The target is the C1q domain-containing protein of Dreissena polymorpha.

Target sequence: MFKTATCLLLLCLETSALSDGISPTMPELLTTINELKQRVSALEVKNSVGPIAFTAGLRNTLVHVGDHQHIVFDIVRTNIGGAYNPVDGHFIAPVRGAYVFFVMLTNFVDHAASVQLLRNGQFLGHVLADDTGNAFSTSTLAVTAQLEVGDHVWV

Starting minibinder sequence: HKKLLLDAVAFHRVLLDEDGNYILPMIADDRMFKLFYKVLKSFREDLEENGEDTDDFEIDYDPETGEVSARMTEEQFEKFMDFMEEYFESS

All structures and binding outcomes here are predictions from modeled interfaces, not measurements.

## Candidate 1

Are valine in place of the binder's Ala10 and isoleucine in place of its Val14 likely to hurt the interaction? No, they are predicted to help, and this candidate becomes the parent.

The starting design has no reliable placement on the target. Now Val10, in the binder's first strand, rests against target Thr55 and Phe102, while Ile14, in the following loop, meets target Ala98, Tyr99 and Val100. Both also form backbone hydrogen bonds. Larger hydrophobic side chains may help seat the strand, though neither can be credited alone.

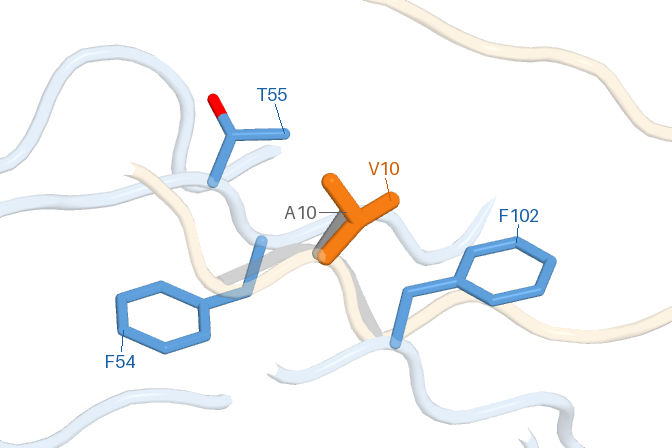
Valine in place of Ala10 near target Thr55 and Phe102, with the old side chain gray, the new one orange and target residues blue. In every panel, a dashed line is a polar contact in that particular model; some don't hold up in repeat predictions, and the text doesn't count them.

## Candidate 2

How do glutamate in place of Ala8 and isoleucine in place of Val9 affect binding? Very unfavorably, by prediction, so the parent stays.

In the parent's strand, Ala8 lies against target Met104, and Val9 nestles among target Phe54, Ala56, Phe73 and Val103. The candidate cannot be docked with confidence, leaving no contacts to show whether the added charge or bulk is responsible.

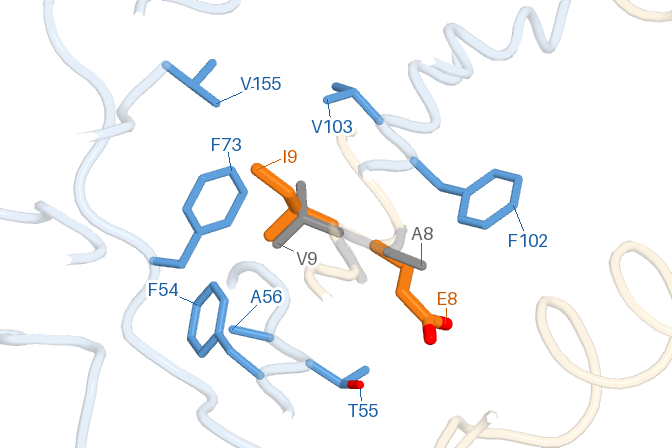
Glutamate in place of Ala8 and isoleucine in place of Val9, near target Phe54, Ala56 and Phe73.

## Candidate 3

Do glutamate in place of Ala8 and serine in place of Arg13 improve complementarity? No, modeled binding worsens sharply, and both are dropped.

The parent's Arg13, in the strand, reaches target Lys46, Ile52 and Tyr99 and hydrogen-bonds to the Lys46 backbone. Serine probably lacks that reach, but the placement becomes uncertain, and Glu8 could also be to blame.

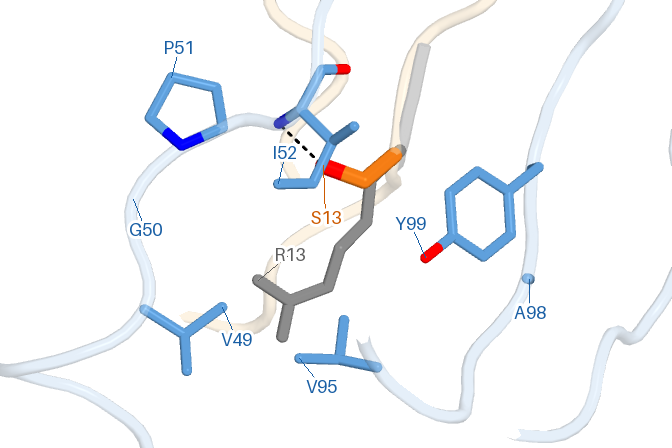
Serine in place of Arg13, near target Ile52 and Tyr99.

## Candidate 4

Should glutamine in place of Leu6 and serine in place of His12 boost binding? Yes, a large boost is predicted, making this the parent.

Loop residue 6 only grazes the target either way, shifting toward target Thr61 and Thr106. In the strand, Ser12 keeps the backbone hydrogen bond to target Val100 but gives up histidine's packing against that residue and Ala53. Binder Arg13 gains contact with target Val95. A smaller residue 12 may let the strand settle, although Gln6 could contribute.

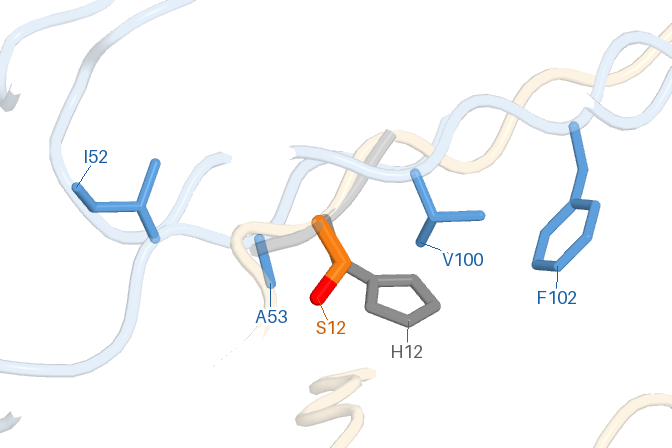
Serine in place of His12, near target Ala53 and Val100.

## Candidate 5

With aspartate in place of Lys3, isoleucine in place of Val9 and glutamate in place of Phe88, would the binder hold on more firmly? No, less firmly according to the prediction, so the parent stands.

Loop residue 3 makes no lasting contact in either form. Ile9 retains most of valine's neighbors but loses packing with target Ala56. Phe88, in the second helix, covers target Met104 and Thr138, whereas glutamate disengages. Losing that aromatic cover is a plausible cost.

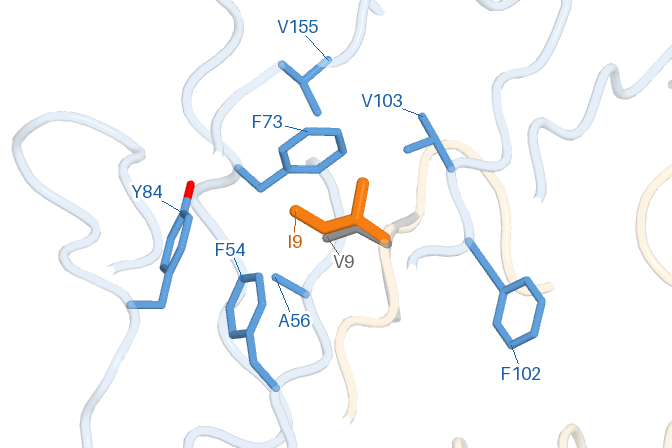
Isoleucine in place of Val9, near target Phe54, Ala56, Phe73 and Val103.

## Candidate 6

Are tyrosine in place of Phe11 and methionine in place of Phe36 a gain or a loss? A large predicted loss, and neither is kept.

The strand's Phe11 sits among target Phe54, Phe91, Phe101, Leu117 and Val153, while Phe36, in the first helix, just brushes target Phe102. The candidate has no dependable docking. Tyrosine's hydroxyl may suit those oily surroundings poorly, but Met36 is not ruled out.

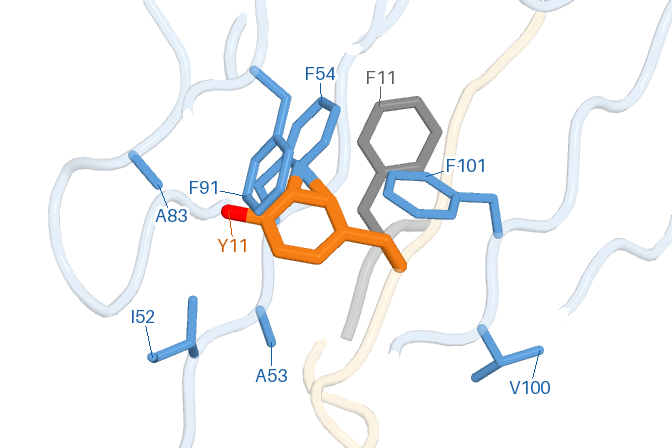
Tyrosine in place of Phe11, near target Phe54, Phe91 and Phe101.

## Candidate 7

Are valine in place of Ile14 and serine in place of Asp29 likely to weaken the interaction? Yes, severely in the model, so the parent is retained.

No trustworthy placement remains. Valine shortens the side chain lying against target Ala98, Tyr99 and Val100, and serine removes the charge behind loop residue Asp29's salt bridge to target Arg77. Either could matter.

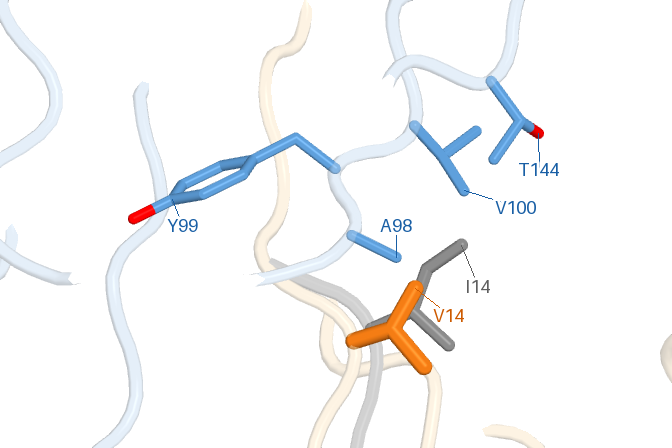
Valine in place of Ile14, near target Ala98, Tyr99 and Val100.

## Candidate 8

What is the effect of threonine in place of Val9 and isoleucine in place of Phe88? Predicted binding suffers greatly, and both are discarded.

Thr9 keeps the backbone hydrogen bond to target Ala56, but of valine's packing partners only Phe73 remains. Threonine resembles valine in shape, so its hydroxyl may be unwelcome in this hydrophobic patch. Ile88 also loses target Met104 and Thr138, suggesting that hydrophobicity alone cannot replace the ring.

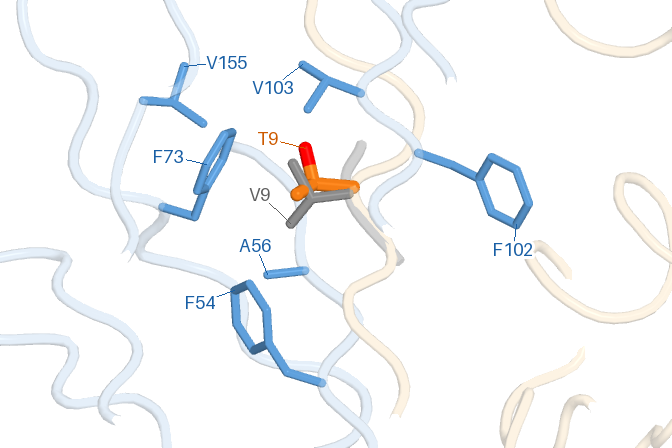
Threonine in place of Val9, near target Phe54, Ala56, Phe73 and Val103.

## Candidate 9

Do histidine in place of Lys2 and glycine in place of both Phe11 and Ser12 improve the fit? Yes, computed binding improves, and this becomes the parent.

Loop residue 2 stays disengaged. The glycines preserve the strand's backbone hydrogen bonds to target Phe54 and Val100, though all of Phe11's side-chain packing disappears. Binder Pro25 now meets target Ala53 and Val100, while Val9 loses some packing. Removing side chains may let the neighboring loop approach, but the contacts do not fully explain the gain.

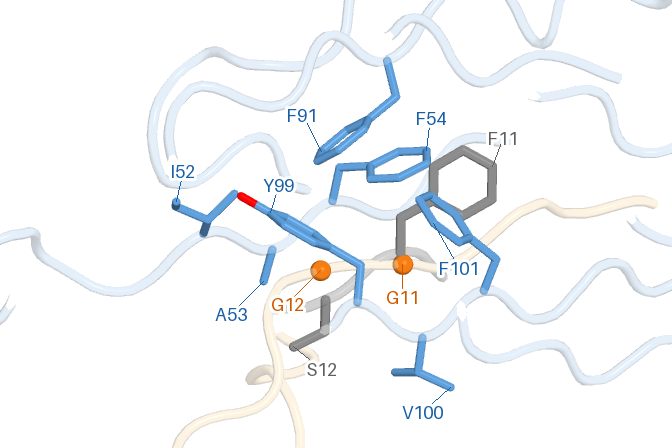
Glycine in place of Phe11 and Ser12, near target Ala53, Phe54, Val100 and Phe101.

## Candidate 10

Should glutamate in place of Ala8 and leucine in place of Arg31 be expected to boost binding? Yes, a boost is predicted, and both pass into the parent.

Glu8 keeps the backbone hydrogen bond to target Met104, adds packing there and forms a salt bridge with target Arg77. Loop residue Arg31 had put a positive charge near that same arginine; leucine removes it and makes no lasting contact. Since Glu8 appeared in candidates 2 and 3, which were predicted to lose, its value may depend on removing Arg31 or on other intervening substitutions.

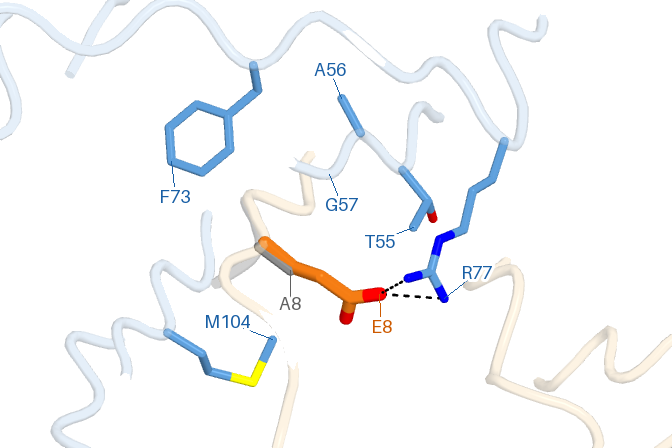
Glutamate in place of Ala8, near target Arg77 and Met104.

## Candidate 11

Would alanine in place of Asp7 and serine in place of Asp29 give a firmer hold? No, a far weaker one is predicted, so the parent stays.

Asp7, just before the strand, lies against target Leu58, Leu62 and Leu105 and hydrogen-bonds to the backbones of Leu58, Leu62 and Thr106. Alanine trades all this for contact with target Phe73. Asp29 has no persistent contact in this parent, and serine only skims target Thr55 and Arg77, so losing Asp7's network seems the likelier cause.

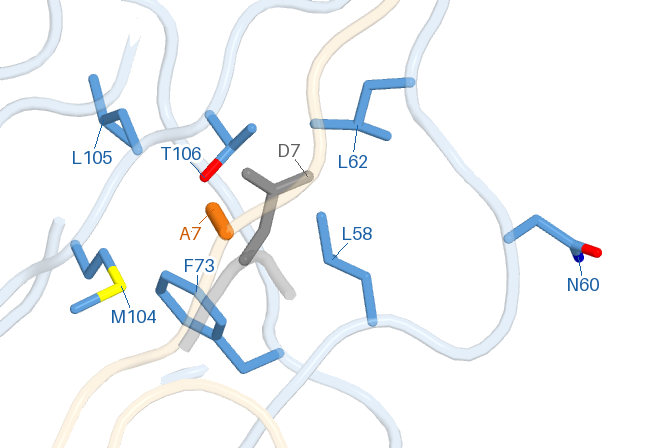
Alanine in place of Asp7, near target Leu58, Leu62, Phe73 and Thr106.

## Candidate 12

Are serine in place of Gly12 and phenylalanine in place of Met32 a gain or a loss for binding? A heavy loss in the model, and neither carries forward.

Ser12 retains the backbone hydrogen bond to target Val100, and Phe32 reaches target Met104 from a previously disengaged loop position. However, binder Pro25 loses target Ala53 and Val100, and binder Met26 loses target Thr78. Added bulk at either site may displace the loop.

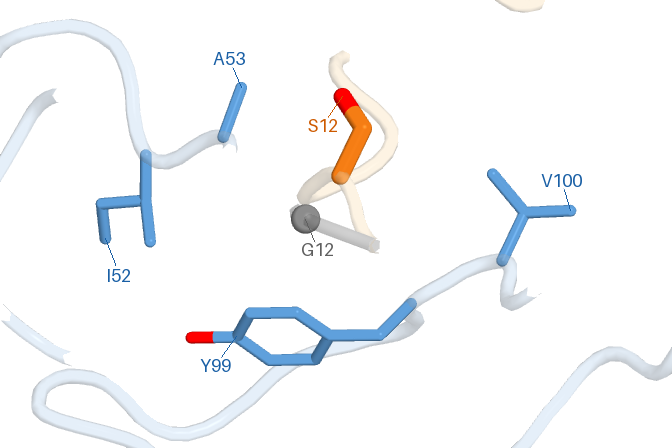
Serine in place of Gly12, near target Ala53 and Val100.

## Candidate 13

Are alanine in place of Glu8 and glutamine in place of Arg13 likely to hurt binding? Yes, a decline is predicted, and the parent is unchanged.

Both keep their backbone hydrogen bonds, but Ala8 gives up the salt bridge to target Arg77 and the packing against Met104. Gln13 still meets target Ile52 and Tyr99 but no longer reaches Val95. Both shorter side chains may contribute to the decline.

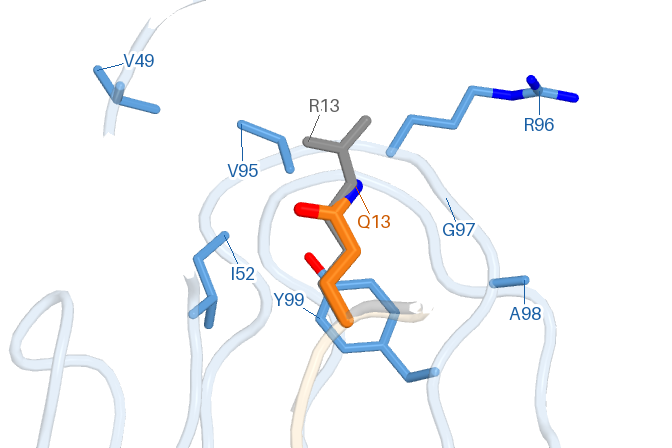
Glutamine in place of Arg13, near target Ile52, Val95 and Tyr99.

## Candidate 14

How does binding respond to phenylalanine in place of Met32 and glutamate in place of Phe88? It is predicted to suffer badly, so both are set aside.

Phe32 finds no stable partner, and Glu88 loses the ring's contacts with target Thr138 and Thr140. Binder Met26 and Ala28 also lose packing against target Thr78. As in candidate 12, Phe32 accompanies a loosened loop, suggesting that it disturbs its neighbors.

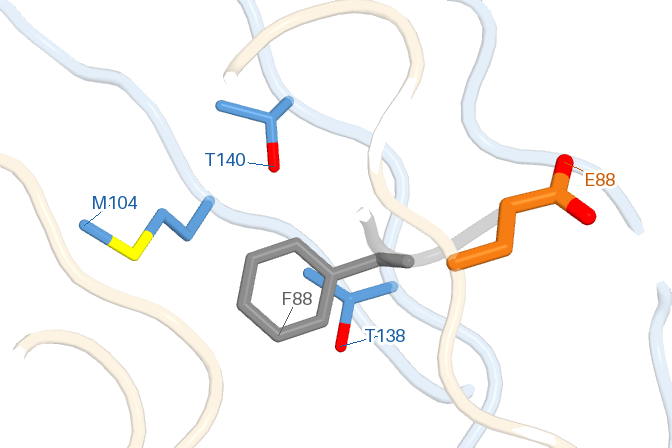
Glutamate in place of Phe88, near target Thr138 and Thr140.

## Candidate 15

Do isoleucine in place of Val9 and glutamate in place of Phe88 improve complementarity? No, predicted binding worsens, and the parent stands.

Ile9 adds packing with target Ala56 and Val103, but Glu88 only grazes target Thr138 and leaves Thr140. Any benefit from isoleucine appears too small to offset the missing ring.

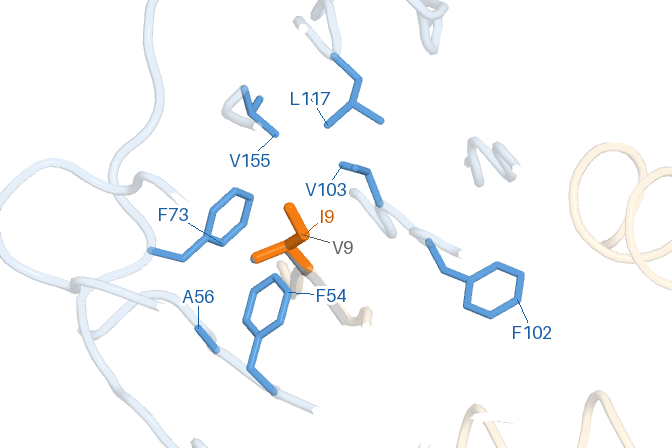
Isoleucine in place of Val9, near target Phe54, Ala56, Phe73 and Val103.

## What the predictions favor

Candidate 10 is the best overall, with a confidently modeled interface and far better predicted binding than the start. It carries His2, Gln6, Glu8, Val10, Gly11, Gly12, Ile14 and Leu31.

Final sequence: HHKLLQDEVVGGRILLDEDGNYILPMIADDLMFKLFYKVLKSFREDLEENGEDTDDFEIDYDPETGEVSARMTEEQFEKFMDFMEEYFESS

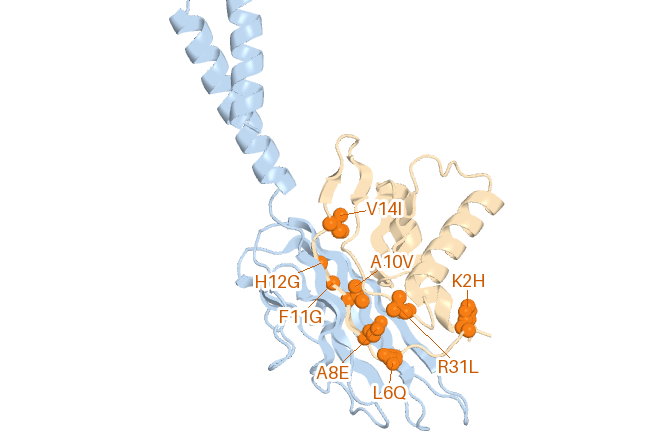
The whole final complex, with the target pale blue, the binder pale orange and side chains that differ from the start as orange spheres.

The predictions favor a binder strand whose backbone pairs with target strands on both sides, along Ile52 to Ala56 and Ala98 to Met104. They favor hydrophobic Val9, Val10 and Ile14 on the binder, glycine at 11 and 12, and a long Arg13. Binder Asp7 supplies hydrogen bonds to the target's backbone, while Glu8 pairs with target Arg77, preferably without a positive charge at binder position 31.

The binder's loop from Pro25 to Ala28 adds packing, and its Phe36, Phe80, Met81 and Met84 gather around target Phe102. An aromatic ring at binder position 88 is favored over target Thr138 and Thr140.

Substitutions to avoid on the binder include a polar residue at 9, tyrosine at 11, added bulk at 12 or 32, serine at 29, shorter side chains at 7, 13 or 14, and replacement of Phe88. Because substitutions always came in groups, each of these preferences remains an inference.